# Fitting a minibinder to the strands of an acetyltransferase

An exposed protein strand poses a double chemical problem. Its backbone offers hydrogen bonds only to a partner in the right register, while its side chains may be oily, aromatic or charged within a few residues of one another. Here a 94-residue minibinder faces such a site on an acetyltransferase from Bacillota. Structures and effects on binding alike come from computation, and none has been tested experimentally.

Target sequence, possibly one domain of the enzyme: MKIHPEAIIYGGFEIRSPWNIKLGRVVIGVGALLDGRNGIVMEDDVCLAQNVMIFTEQHDLNDEFFRCNDKGGMVNIKDHAWISSRSTILPRVTVGSGAVLACGAIATKDLEPYGVYAGIPAKKVSDRNNNLKYSLGKNNSF

Starting binder: MLEVLKREPRRLRGGIERVRALILLSRNPDDDPDAVEQIGVTASMLLELLDYFDRQAGRPVDRIRVNSEPVYDEDGDVIGLLAKPIVDFKYKRN

This is the structural model for those sequences.
């Protein structure tokens, strides 16, 4: 596992295949589930709120032997993305810089940079300020 | 710094060994004690846990779950964490 020294990870987490995970200067809230079997990359200043789930593996629903085949894939979370409480990111999703995944939403497809996404499946509902200047890791009042 | 207080390995179905442990993690001198108290496991503490378990098993950690609580000195200052990791390893069949 590669992790930026200023990263902050709250307790109650579960990590699978930690050697496939690379974390920048991130904040990860309580109770995260990080399934890194097919890779997770988070860039600097990514914030995961509490109880976020990230999956990178999945069974092929059409496989008569319940194999995964090629249905899994890496999750890539670009800088300043904000992943809200109890949201879920499915395999092969890229979260664009500064994108927001709202509370309880499920990302099934890529999120555009600075887009705000909500619902199940997550859909774009607004735009975020694209001139973000904050840096995480040292002063966290969450 | 890591001190193992208890370690309980157990074999599960599917070729998995689960280790439950009780581990005292000392605060790094450069860590903000308030950050340790609020966030629990720091980046350095997580790497110490993973390194310890990889070396003890001689194979990579498959899964790790960590709950922890702060440890205080006589003056009420945070000096570390009491971590309760649950760690899974895949083992080779004979």
């Amino acid at each position: 596992m590669k992790i930026h020294p200023e990263a902050i990870i709250y307790g109650g987490f579960e990590i699978r295949s930690p050697w496939n995970i690379k974390l920048g200067r991130v904040v990860i809230g309580v109770g995260a589930l990080l399934d890194g079997r097919n890779g997770i990359v988070m860039e600097d200043d990514v914030c995961l709120a509490q109880n976020v789930m990230i999956f990178t593996e999945q069974h092929d629903l059409n496989d008569e032997f319940f194999r995964c085949n090629d249905k899994g894939g890496m999750v890539n979370i670009k800088d300043h993305a904000w992943i809200s409480s109890r949201s879920t990111i499915l395999p092969r999703v890229t979260v664009g810089s500064g994108a927001v995944l709202a509370c309880g939403a499920i990302a099934t497809k890529d999120l555009e940079p600075y887009g705000v996404y909500a619902g199940i499946p997550a859909k774009k509902v607004s735009d975020r300020n694209n001139n973000l200047k904050y840096s995480l890791g040292k002063n966290n009042s969450f | 710094m890591l001190e193992v207080l208890k370690r309980e390995p157990r074999r599960l179905r599917g070729g998995i060994e689960r280790v439950r442990a009780l581990i005292l993690l000392s605060r790094n001198p450069d860590d903000d004690p308030d950050a340790v108290e609020q966030i629990g496991v720091t980046a350095s503490m997580l790497l110490e846990l993973l390194d310890y378990f990889d070396r003890q098993a001689g194979r990579p950690v498959d899964r790790i779950r960590v709950n922890s609580e702060p440890v205080y000195d006589e003056d009420g200052d945070v000096i570390g964490l009491l971590a309760k990791p649950i760690v899974d390893f895949k083992y080779k069949r004979n």

In the starting model, binder residues 62 to 66 form a strand that runs along target residues G12 to S17. A binder helix rests A43, L46, L47 and L50 against a nonpolar patch made of the target's M1, I3, F13 and P18. Each mutant is compared with the reference, the best design so far, beginning with this one.

## 1. K90L

K90L is predicted to bind far worse. The binder's K90 lies on a strand near target R16, so leucine might be expected to relieve repulsion between positive charges. Yet the mutant has no reliable bound arrangement, and the contacts do not explain why.

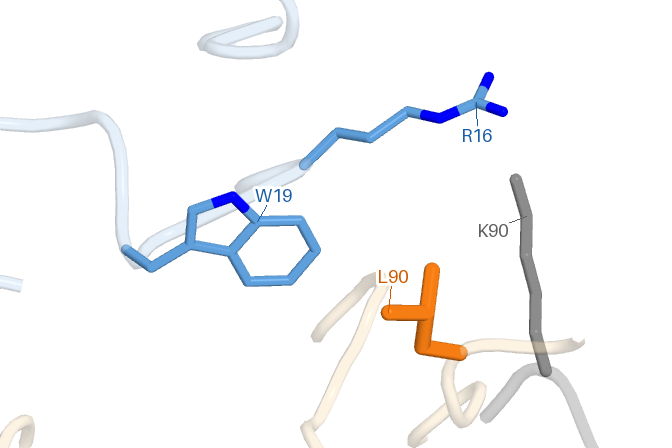
K90L near target R16 and W19, with the old side chain in gray, the new one in orange and target residues in blue. The close-ups each come from a single predicted structure, whose polar contacts are dashed; the text counts only contacts that most of the models share.

## 2. I39V

I39V leaves predicted binding about the same, and the reference stays. In a binder loop, I39 lies against target I8 and Y10 and forms a backbone hydrogen bond with G11. The shorter valine only grazes target I9, Y10 and G11, suggesting that close packing here contributes little.

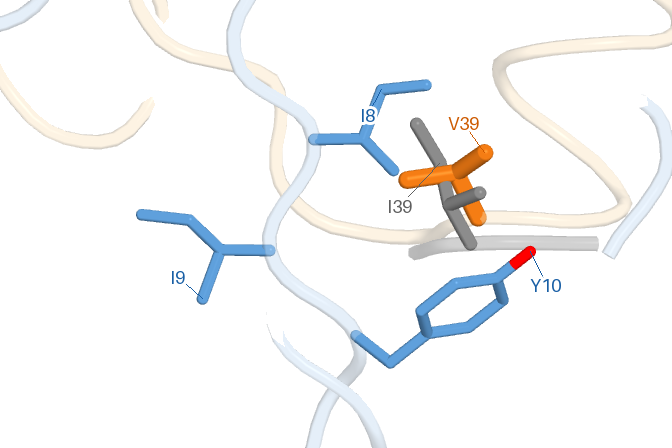
I39V beside target I8, I9 and Y10.

## 3. D62P

With D62P, the modelled interface deteriorates sharply, leaving no trustworthy pose. The binder's D62 makes a salt bridge with target R16 and a backbone hydrogen bond with S17. Proline has neither a charge nor an amide hydrogen, and its ring restricts the backbone, so it may disrupt the strand pairing.

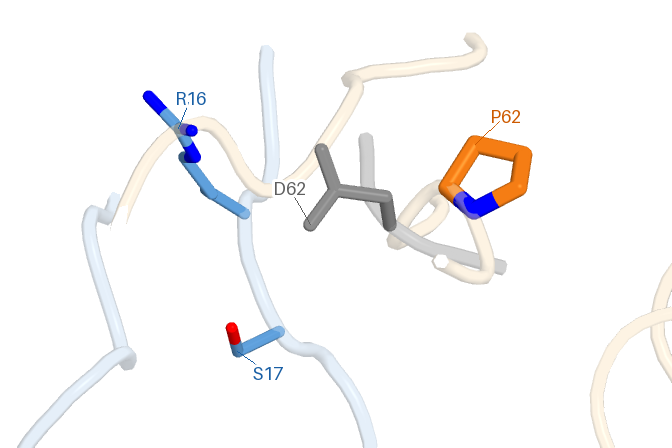
D62P overlaid on the reference pose, with target R16 and S17.

## 4. L50Y and V61P

Together, L50Y and V61P are predicted to weaken binding greatly. The binder's helical L50 contacts target M1 and P18, and its loop residue V61 also meets P18. The mutant cannot be placed with confidence. A bulky tyrosine or a stiffened loop could each spoil the fit around P18.

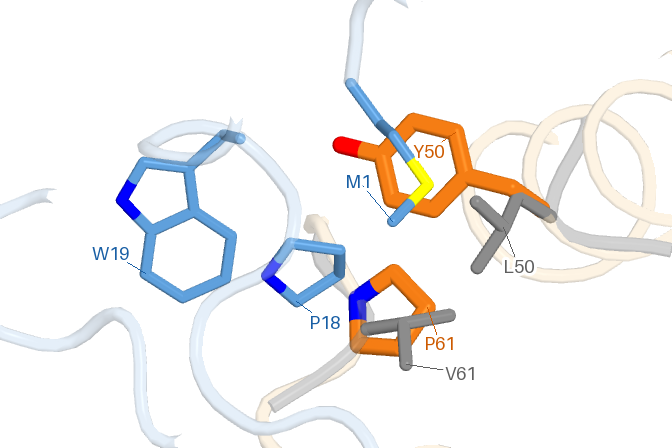
L50Y and V61P with target M1, P18 and W19.

## 5. L46Q and R65K

The L46Q and R65K mutant is predicted to bind much worse, with no dependable pose. Binder L46 sits against target M1 and F13, while R65 lies along target E14. Lysine keeps the positive charge, whereas glutamine brings a polar amide into an oily patch. That makes L46Q a plausible culprit, though it is not tested alone.

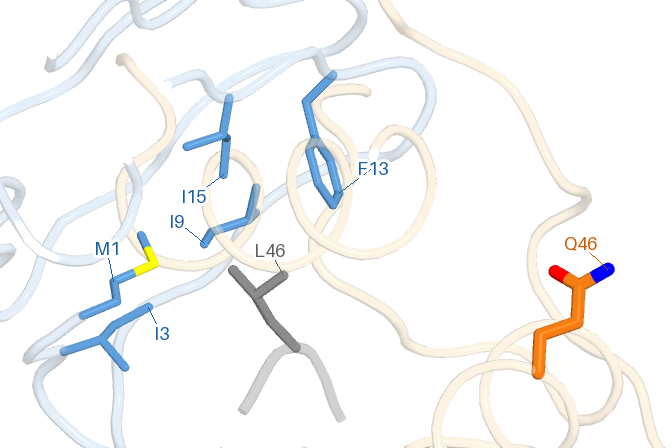
L46Q overlaid on the reference pose, among target M1, I3, I9, F13 and I15.

## 6. L50F and V66R

Combining L50F with V66R is predicted to diminish binding severely, and the bound arrangement becomes uncertain. Binder V66 pairs its backbone with target G12 and F13 and leans on the F13 side chain, an awkward setting for a charged arginine. Phenylalanine at position 50 may also crowd target M1 and P18.

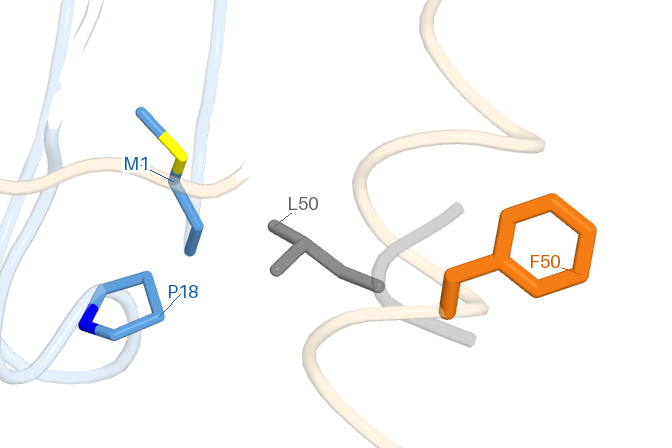
L50F overlaid on the reference pose, next to target M1 and P18.

## 7. L50M

L50M alone is predicted to bind worse. The binder's new methionine still reaches target P18 but loses leucine's contact with M1. Both side chains are nonpolar, so shape probably matters: branched leucine seems to span these target residues better than a flexible, unbranched chain.

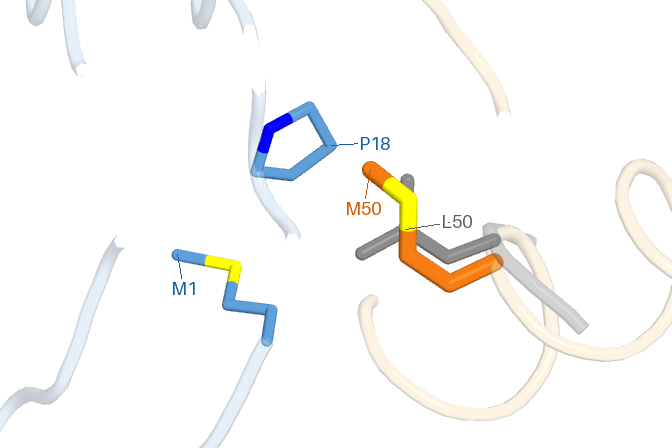
L50M with target M1 and P18.

## 8. A43P and V66A

The modelled interface deteriorates drastically with A43P and V66A, and no convincing pose remains. Binder A43 touches target I3 from the helix, where proline could distort the backbone. Alanine at position 66 offers less surface to target F13 than valine does. Either could be responsible.

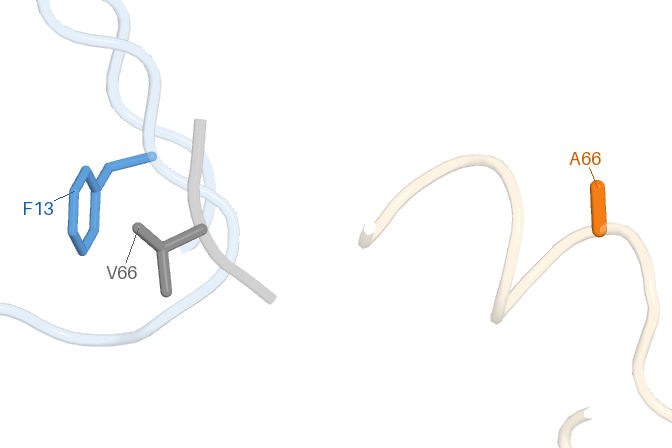
V66A overlaid on the reference pose, beside target F13.

## 9. S68V

S68V is predicted to boost binding greatly and becomes the reference. Binder S68 has no consistent target contact, and valine merely brushes target G11. The larger changes are elsewhere: binder V41 and A43 gain backbone hydrogen bonds with target I9 and A7, respectively, while I39 loses its packing against target I8. Valine favors strand conformations, so it may steady the binder's own strand and help the nearby backbone line up.

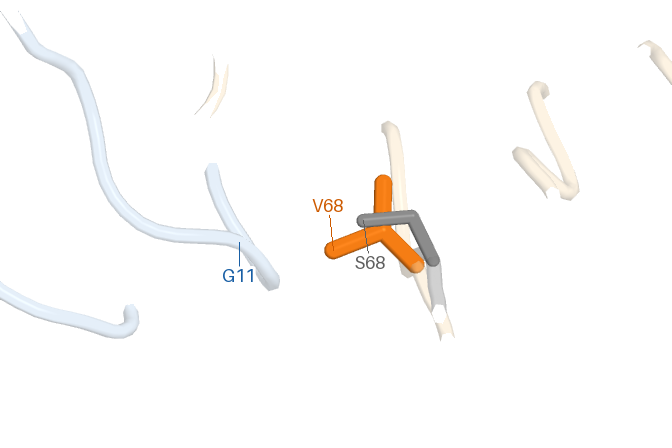
S68V near target G11.

## 10. V41L

V41L is predicted to weaken binding relative to the new reference. Like valine, leucine at this binder strand position bonds to the backbone of target I9 and contacts F13. Binder L46 even gains contact with target I9. The contacts do not account for the decline, although leucine's lower preference for strands might.

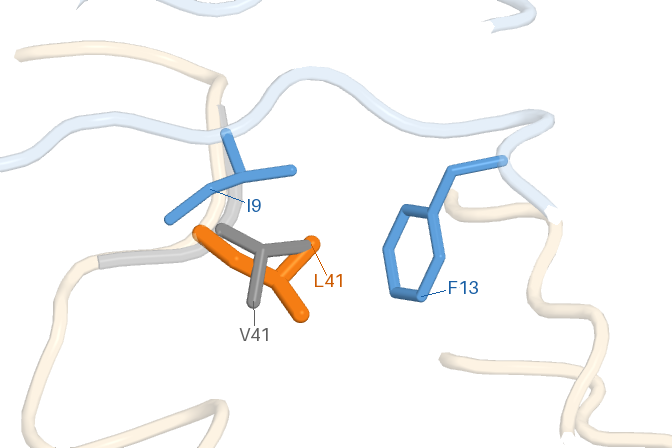
V41L with target I9 and F13.

## 11. D32R and I64W

With D32R and I64W, the binder is predicted to bind far worse and has no well-defined placement. Its loop residue D32 skims target G137 and K138, where arginine could introduce repulsion. Its I64 bonds to the backbone of target I15 in the middle of the paired strand, where tryptophan may be too large.

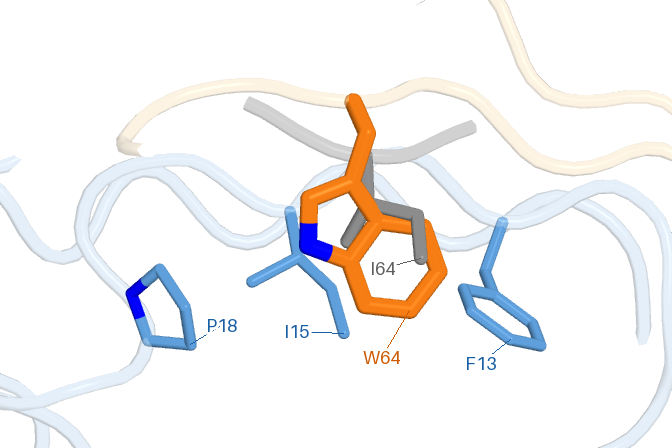
I64W among target F13, I15 and P18.

## 12. L22T and D62V

The modelled interface improves with L22T and D62V, and both join S68V in the reference. Binder position 22 has no regular target contact before or after. V62 gives up the salt bridge with target R16, keeps the backbone bond to S17 and adds packing against W19. Binder I39 also regains its backbone bond to target G11.

Unlike proline, valine preserves the amide hydrogen and suits a strand, while offering nonpolar surface to the tryptophan ring. This is a plausible explanation, but an indirect contribution from L22T cannot be excluded.

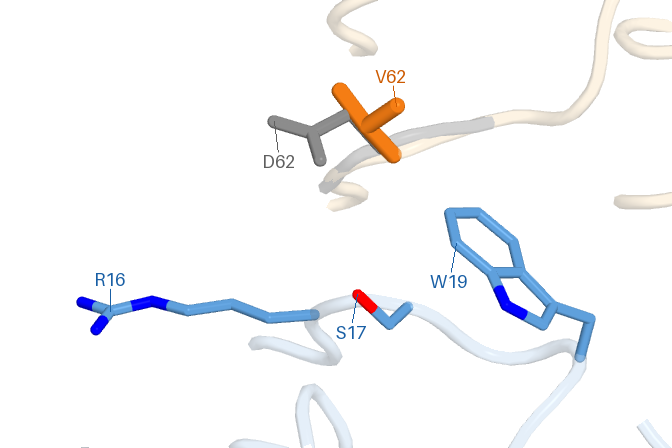
D62V with target R16, S17 and W19.

## 13. A43S and Y72F

A43S with Y72F is predicted to diminish binding greatly. Binder S43 retains alanine's contacts with target I3 and P5 and its backbone bond to A7, and adds hydrogen bonds to the backbone of H4 and P5. Position 72 makes no lasting target contact either way, but binder I39 loses its bond to target G11. The new bonds may not repay the cost of burying a hydroxyl, or Y72F may unsettle the binder itself.

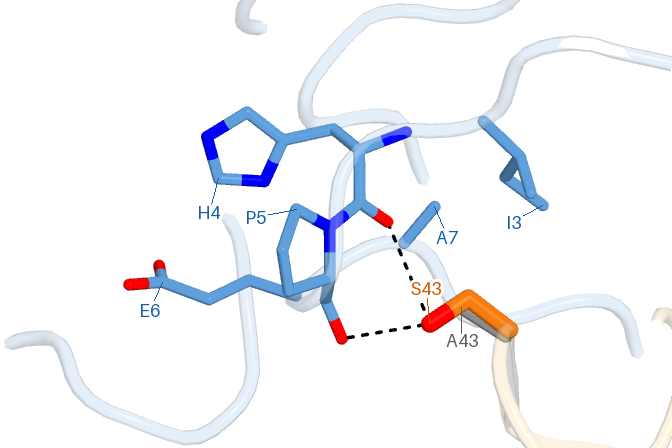
A43S beside target residues I3 through A7.

## 14. D30W and L50W

The D30W and L50W mutant is predicted to bind much worse, and its position on the target is unresolved. Binder D30, in a loop, only just reaches target K138, whereas L50 fits against M1 and P18. Tryptophan may overfill that space, though every aromatic tried at position 50 comes with a second mutation.

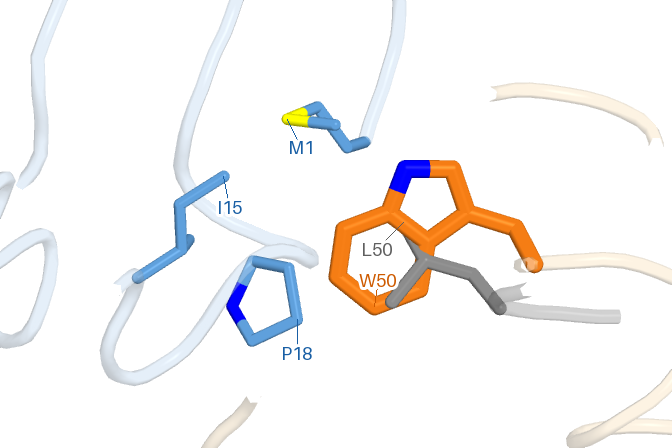
L50W with target M1, I15 and P18.

## 15. L50M and R65K

Pairing L50M with R65K is predicted to weaken binding substantially. Binder M50 again keeps target P18 and loses M1, while K65 lies along target E14 just as arginine does. The drop is larger than for L50M alone, which may implicate R65K, but the reference has also changed since then.

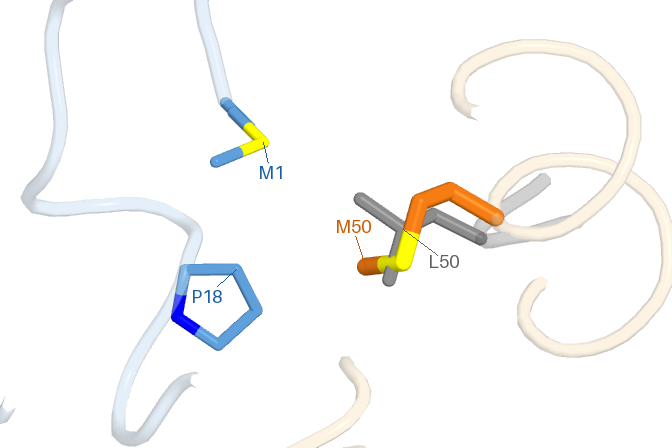
L50M next to target M1 and P18.

## 16. Q38N

Q38N is predicted to bind worse. At this binder helix position, glutamine makes only glancing contact with target Y10, and asparagine packs against it. However, the neighboring I39 loses its backbone bond to target G11, so the shorter side chain may gain its contact at the expense of backbone alignment.

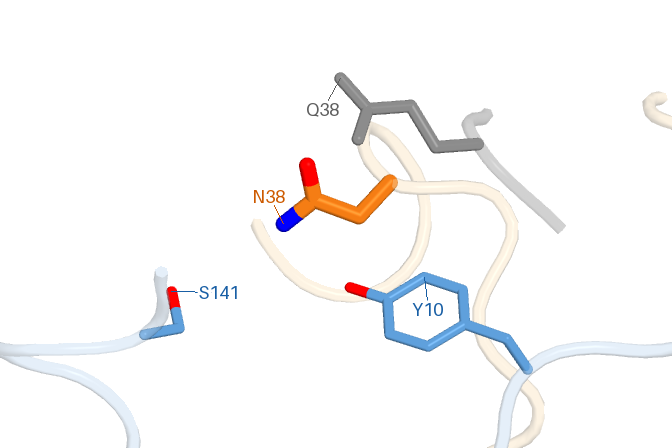
Q38N with target Y10 and S141.

## What this target wants from a binder

The best design carries L22T, D62V and S68V. It is predicted to bind far better than the start, with a confidently modelled interface.

Final binder: MLEVLKREPRRLRGGIERVRATILLSRNPDDDPDAVEQIGVTASMLLELLDYFDRQAGRPVVRIRVNVEPVYDEDGDVIGLLAKPIVDFKYKRN

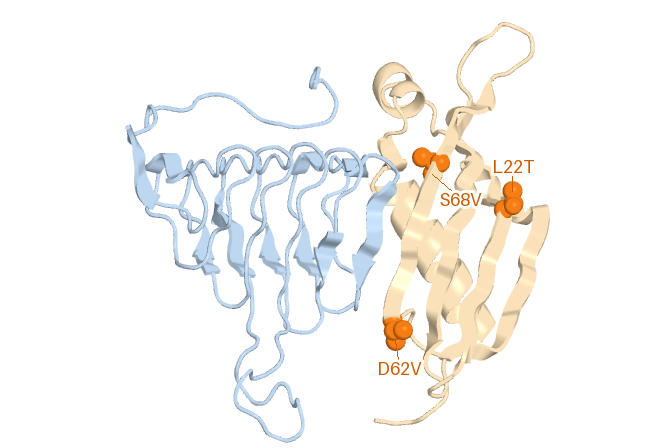
The final complex, with the target in pale blue, the binder in pale orange and side chains that differ from the start as orange spheres.

The predictions favor backbone pairing in two stretches: binder V62, I64 and V66 along target G12 to S17, and binder I39, V41 and A43 along target A7 to G11. Compact, branched side chains suit the strand positions. Valine is preferred to leucine at 41, and valine at 68 gives the clearest single gain despite hardly touching the target.

They also favor nonpolar cover for target M1, I3, F13 and P18, supplied by a small alanine at binder position 43 and leucines at 46, 47 and 50. Binder P60 and V62 meet target W19. Arginines remain at binder positions 63 and 65 beside target E14, with R63 forming a salt bridge, while the salt bridge to target R16 appears dispensable.

The changes to avoid include proline at binder position 62, methionine at 50, asparagine at 38 and leucine at 90. Paired mutations also argue, less directly, against aromatics at 50 or 64 and polar side chains at 43, 46 or 66. In these models, an added contact does not by itself make a better design.